The target is the bifunctional protein PaaZ, or possibly one domain of it. Its binding site combines an exposed strand edge with neighboring helices and loops, which an 81-residue minibinder meets mainly through its first helix and third strand.

Target sequence: MSTVPTVEQRGLWFEEFEEGTTYLHRPGRTVTEADNTMFTTQTMNTQPLHLDAAWAAEQPGFRGERLVNSMFTLSTVVGLSVSQLTLGTIVANLGFTSVTFPSPMFHGDTLYAETLCVSTRLSSSRPGQGIVELRHTGRNQDGTVVCTAVRSTLVQCRPTGGGS

Starting binder: GEEGFNELQWLQFFEQIFQEADKVIIELLGKDKESEFKIKQPFYDDETGLVVVVADVTVKVKADGTYSLTINIREATDDDN

Co-folded model of the target and the binder:
Amino acid sequence: MSTVPTVEQRGLWFEEFEEGTTYLHRPGRTVTEADNTMFTTQTMNTQPLHLDAAWAAEQPGFRGERLVNSMFTLSTVVGLSVSQLTLGTIVANLGFTSVTFPSPMFHGDTLYAETLCVSTRLSSSRPGQGIVELRHTGRNQDGTVVCTAVRSTLVQCRPTGGGS
Amino acid sequence: GEEGFNELQWLQFFEQIFQEADKVIIELLGKDKESEFKIKQPFYDDETGLVVVVADVTVKVKADGTYSLTINIREATDDDN
């Protein structure tokens, strides 16, 4: 049983991040009315901008639609990076320094994510761990930037001497 | 630094920012001119009561009704307290 060869899906160990490399995440994620309504109501953001279609239809610049909640977009851009970069290898999100939403998202748009590794350094206080600064970029199906997020993460170094 | 907010603190922090930004977006929509509004949103340390993180939020609305939102997050300085 335990002798069957296996490969576990994981993100990158600290040493595997390459400064200046952009990682392209796939698949993209199409955003629906259900997604936006559920997220907005679960987070109790009751603004008509996200919930009231009749109100939104009368507003300029809305395509006659409710806007996708920007926090949903941010969460999804980060989430789209997880399987490739941080699954099982991130220790902590140390915080964001910059988050932008240069263009809105609407229902039916598809969100694609990419991540630039801005910098890496070993942690001075946490042996076997490093700090990776990441710039996440979310783009819609037309290539338009809809979200950027810069954050620092604490990432586990490659295990040593272990049986993995 | 190497210390950070826990996940709940980040969720609360962003919830506050987006609630304030949405109010401003609604207020600025429908204007025929480019408009810009800035928000400074503090986050307090529960133990000291001091501001420890500040979000500098810029909401821009263009004459065609499109908009953008920029959030720059920084450590507080003495001027923020």

All structures and mutation effects here come from computational prediction, not measurement. Each step mutates the template, meaning the best binder so far; residues belong to the binder unless assigned to the target.

Helix residue Glu15 grazes target Thr43 and Met71, while strand residue Leu69 rests on target Phe101 and pairs with its backbone. Are Glu15Asn and Leu69Met worth making?

Prediction: Probably, yes. A gain in binding is expected, and both enter the template. Asn15 and Met69 keep much the same contacts, so the cause is unclear and neither can be credited alone.

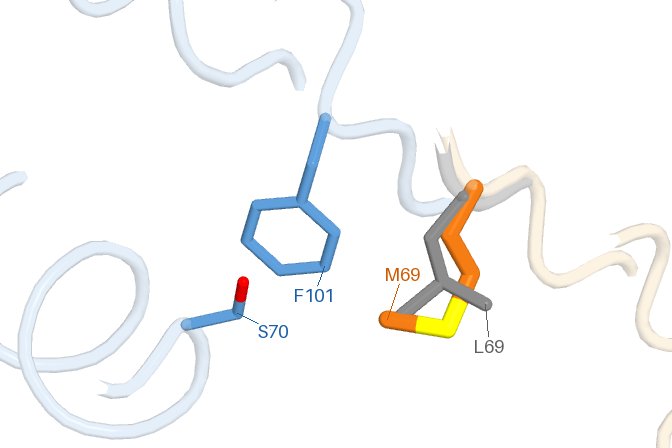
Leu69Met beside target Ser70 and Phe101, with the old side chain gray, the new one orange and target residues blue. Each close-up shows one of several predicted models, with close polar atoms joined by dashes; only those that persist from model to model count as bonds in the text.

Helix residue Phe14 nestles among target Met71, Leu74, Phe96 and Val99, and strand residue Ser68 touches target Pro102. Would you expect Phe14Tyr with Ser68Gln to help the binder engage?

Prediction: No, the pair should greatly hinder engagement and is dropped. No reliable bound arrangement emerges. Burying a hydroxyl in a hydrophobic patch may be costly, though Gln68 could also contribute.

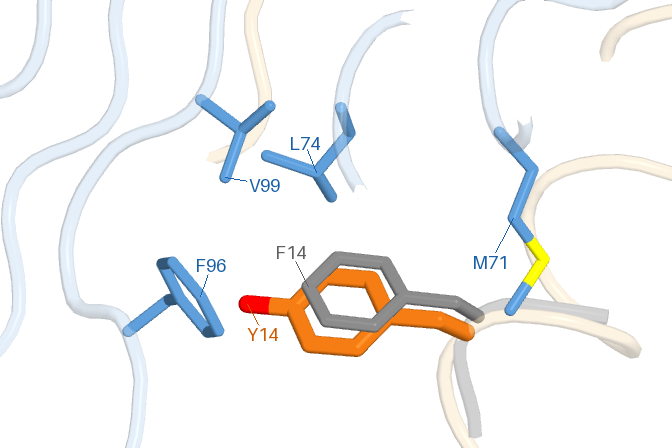
Phe14Tyr with target Met71, Leu74, Phe96 and Val99.

Phe18, on the helix, lies against target Ser70, Met71 and Phe101. Would Phe18Gln be preferred over the template?

Prediction: Yes, it is modelled to bind better and is carried forward. Gln18 touches target Asn69 and Met71 and hydrogen-bonds to the target backbone at Ser70 and Met71. Its amide probably satisfies polar groups that a phenyl ring cannot.

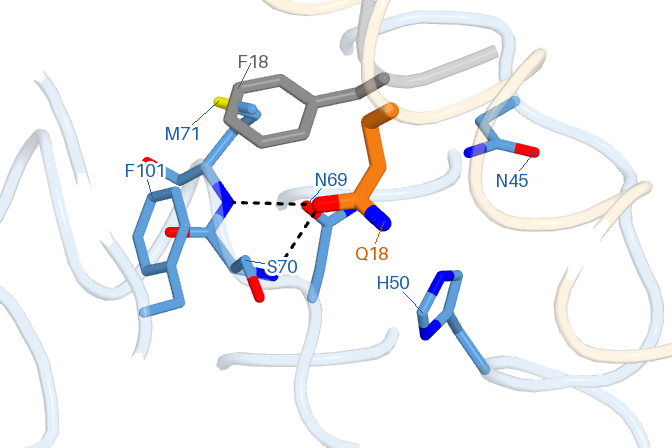
Phe18Gln with target Asn69, Ser70, Met71 and Phe101.

Helix residue Glu7 brushes target Asn93, and Gln18 bonds to the target backbone. Should Glu7Ser and Gln18Glu go into affinity maturation together?

Prediction: Optional; computed binding seems unaffected, and the template stays. Ser7 has no lasting contact, while Glu18 trades the backbone bonds for one to target His50. That trade may be even, or the mutations may offset each other.

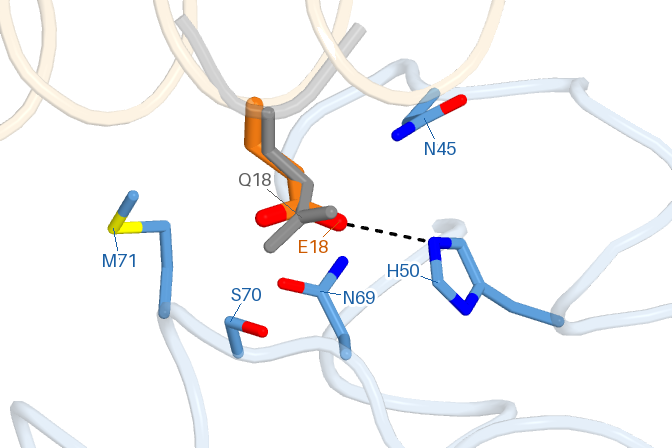
Gln18Glu with target His50, Asn69, Ser70 and Met71.

Helix residue Asp22 hydrogen-bonds to target Asn45 and His50. Strand residue Tyr67 touches target Phe62 and Leu67 and bonds to target Ser70. Do Asp22Met and Tyr67Asn leave binding better or worse?

Prediction: Far worse, so neither is kept. Met22 touches target Gln47 and Leu49, and Asn67 only target Phe62. Both positions lose their hydrogen bonds, a plausible cause, though their shares cannot be separated.

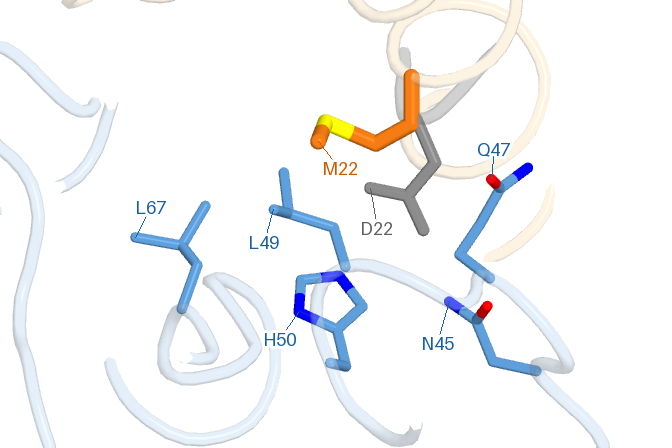
Asp22Met with target Asn45, Gln47, Leu49 and His50.

Gln18 offers its amide to the target backbone at Ser70 and Met71. Relative to the template, is Gln18Leu a tighter or a looser binder?

Prediction: Much looser, and Gln18 stays. Leucine still touches both target residues but cannot hydrogen-bond through its side chain. As with phenylalanine, nonpolar contact alone seems a poor substitute.

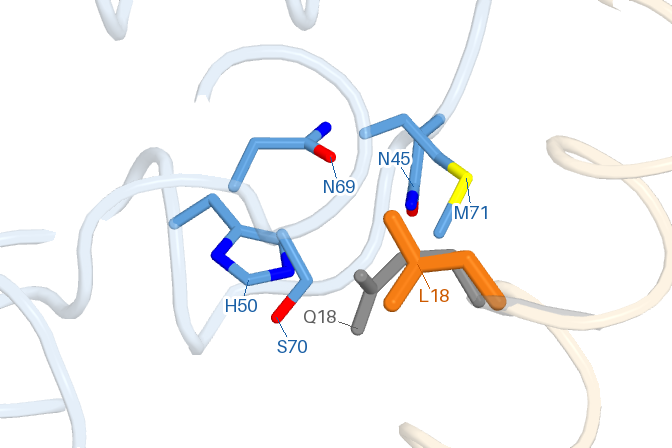
Gln18Leu with target Asn69, Ser70 and Met71.

Besides bonding to target Asn45 and His50, Asp22 sits against target Gln47 and Leu49. Is Asp22Arg worth it?

Prediction: Probably not; binding is expected to fall sharply, and the template is unchanged. The variant cannot be placed on the target with confidence. A long, positive side chain presumably fits badly where a short, negative one accepts hydrogen bonds.

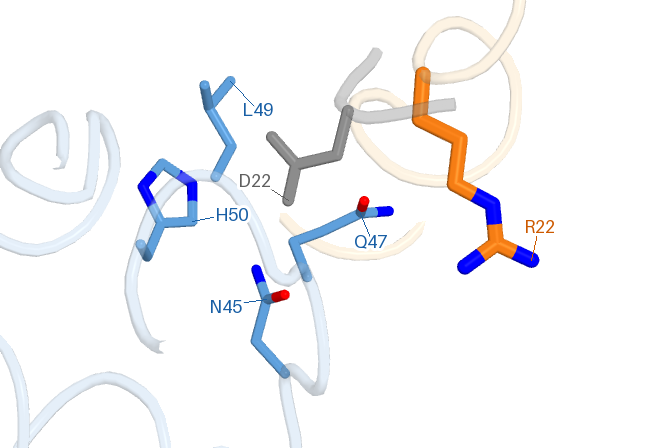
Asp22Arg with target Asn45, Gln47, Leu49 and His50.

Glu7 makes only glancing contact with target Asn93. Would you expect Glu7Tyr to help engagement?

Prediction: No, engagement seems unaffected, and Glu7 remains. The tyrosine finds no stable partner on the target, suggesting that this position is too peripheral to matter much.

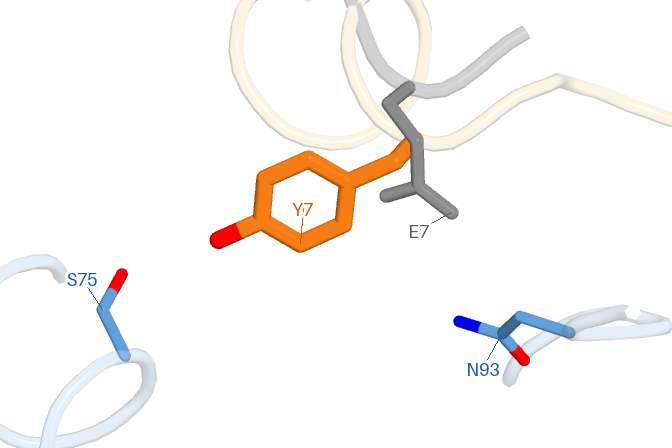
Glu7Tyr with target Ser75 and Asn93.

The carboxylate of Asp22 links target Asn45 and His50. Would an Asp22Tyr variant be preferred?

Prediction: No, the template should bind far better and is retained. Tyr22 touches target Gln47, Leu49 and His50 and keeps a bond to that histidine, but none to target Asn45. Gln18 also loses its bond to the backbone of target Ser70. Like methionine and arginine, tyrosine may be too large for this polar network, and all three remove the negative charge.

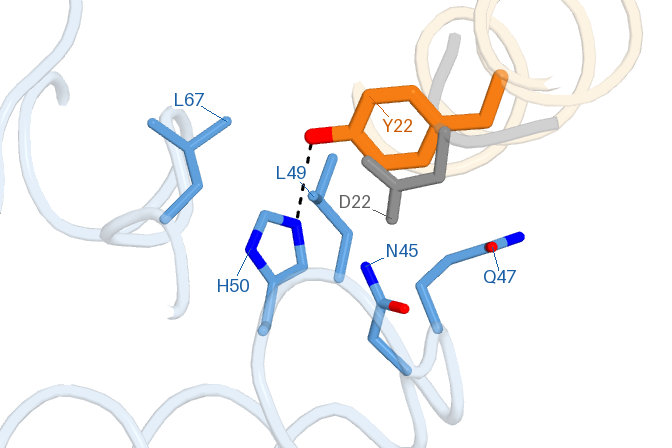
Asp22Tyr with target Asn45, Gln47, Leu49 and His50.

Tyr67 leans on target Phe62 and Leu67 while hydrogen-bonding to target Ser70. Does Tyr67Phe belong in affinity maturation?

Prediction: Optional; modelled binding is about equal, and Tyr67 stays. The binder settles differently, with Phe67 against target Ser70, Met71 and Phe101, taking over Met69's backbone pairing with target Phe101. These contacts may compensate for those lost.

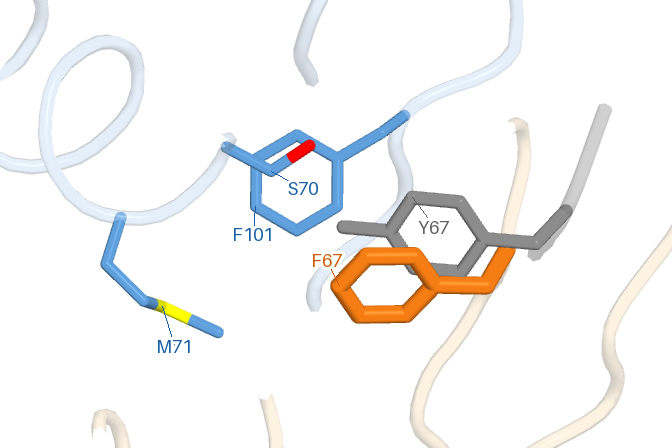
Tyr67Phe with target Ser70, Met71 and Phe101, the old binder overlaid on the new pose.

Leu29, in the loop after the helix, touches target Gln59 and Phe62. Does Leu29Tyr leave binding better or worse than the template's?

Prediction: Much worse, so it is set aside. Tyr29 reaches target Pro60 and Gly61 as well, bonding to the glycine's backbone. However, Tyr67 loses target Phe62 and Gln18 loses its bond to target Ser70, so the larger ring may disturb more valuable contacts.

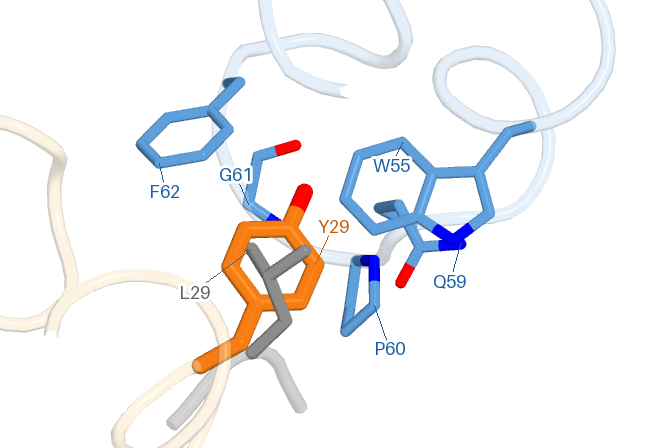
Leu29Tyr with target Gln59, Pro60, Gly61 and Phe62.

Met69 lies against target Phe101 and pairs with its backbone. Is the Met69Tyr variant tighter or looser than the template?

Prediction: Looser, and Met69 is kept. Tyr69 preserves the pairing and adds a hydrogen bond to target Ser70, but Gln18 exchanges its bond to that serine's backbone for others. Crowding near Gln18, which leucine and methionine may avoid, is a possible reason.

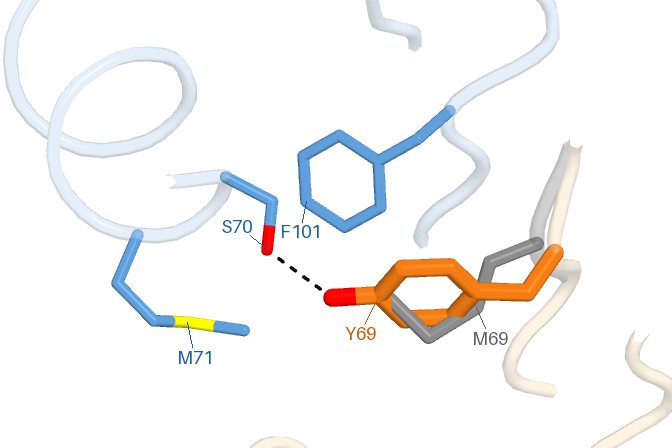
Met69Tyr with target Ser70, Met71 and Phe101.

Lys62, on the second strand, has no persistent contact with the target. Is Lys62Arg worth a try?

Prediction: Probably, yes. Binding is expected to improve, and Arg62 joins the template. It hydrogen-bonds to the backbone of target Pro102. Since the charge is unchanged, the benefit likely comes from arginine's longer reach and broader hydrogen-bonding tip.

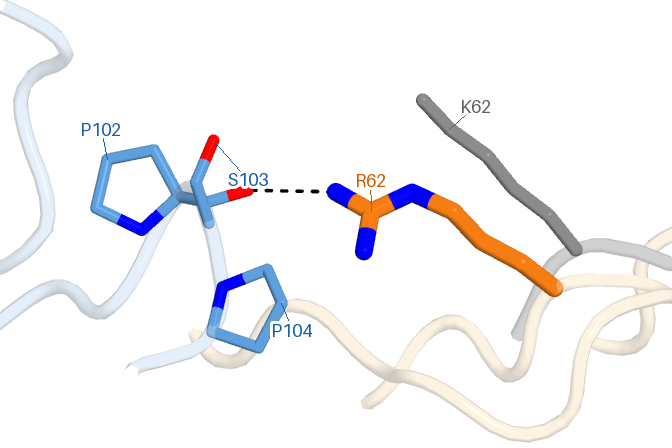
Lys62Arg with target Pro102, Ser103 and Pro104.

In this template, Gln18 touches target Asn69 and Met71 and bonds to the backbone of target Ser70. Would you expect Gln18Glu alone to help?

Prediction: No, it should hinder engagement and is not adopted. Glu18 again bonds to target His50 instead of the backbone, perhaps because a carboxylate cannot donate a hydrogen bond. The earlier neutral result came with Ser7 and Lys62, so context may matter; the contacts do not explain the difference.

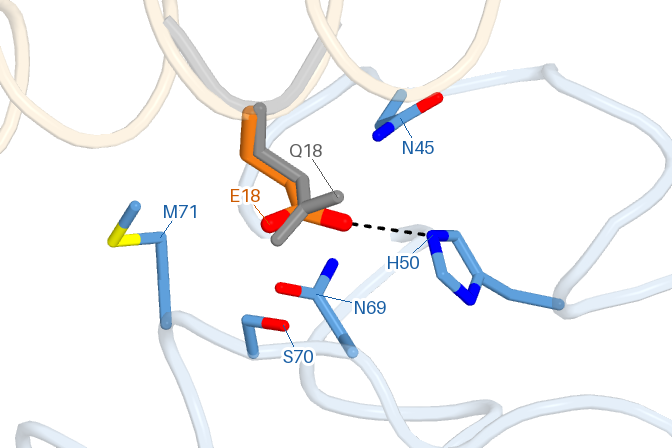
Gln18Glu with target His50, Asn69, Ser70 and Met71.

Helix residue Gln19 rests against target Asn45. Would Gln19Met be preferred over the template?

Prediction: No; neither is expected to bind better, and Gln19 stays. Methionine makes the same contact, which suggests that the amide is dispensable here.

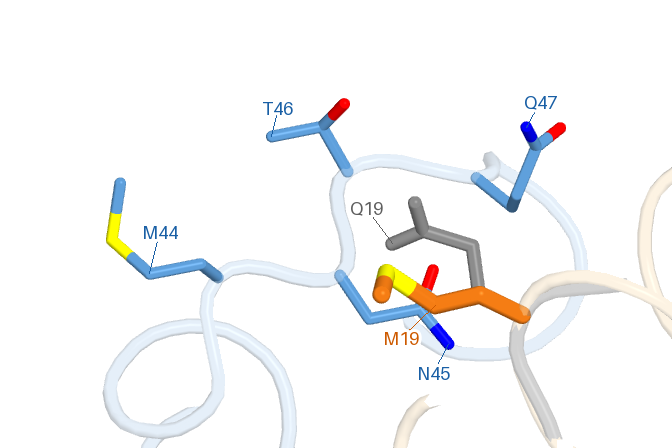
Gln19Met with target Met44, Asn45, Thr46 and Gln47.

The best design overall carries Glu15Asn, Phe18Gln, Lys62Arg and Leu69Met. It is predicted to bind far better than the start, with a confidently modelled interface.

Final binder: GEEGFNELQWLQFFNQIQQEADKVIIELLGKDKESEFKIKQPFYDDETGLVVVVADVTVKVRADGTYSMTINIREATDDDN

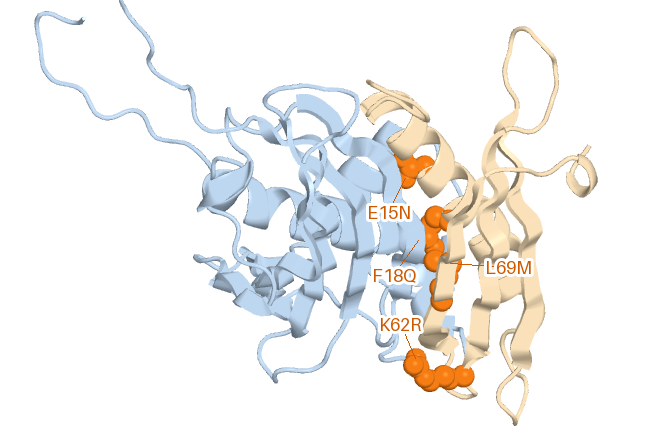
The final complex, with the target pale blue, the binder pale orange and side chains that differ from the start as orange spheres.

What does this target want from a binder? The predictions favor a helix with both hydrophobic and polar contacts. Trp10 and Phe14 cover the patch around target Phe96, while Ile25, Ile26 and Leu29 meet the region around target Leu49 and Trp55. Between them, position 18 does best with a neutral amide that reaches the backbone of target Ser70, and position 22 with a short carboxylate linking target Asn45 and His50.

They also favor a strand paired with the target's edge, where Met69, Ile71 and Ile73 bond through their backbones to target Phe101, Val99 and Thr97. Arginine at binder position 62 adds a bond nearby, and either tyrosine or phenylalanine serves at 67. Binder positions 7 and 19 tolerate the changes tried.

The predictions argue against hydrophobic residues at binder position 18, larger replacements for Asp22, and tyrosine at 29, 69 or possibly 14. An added hydrogen bond seems a poor bargain when the bulk that brings it unsettles the network around Gln18.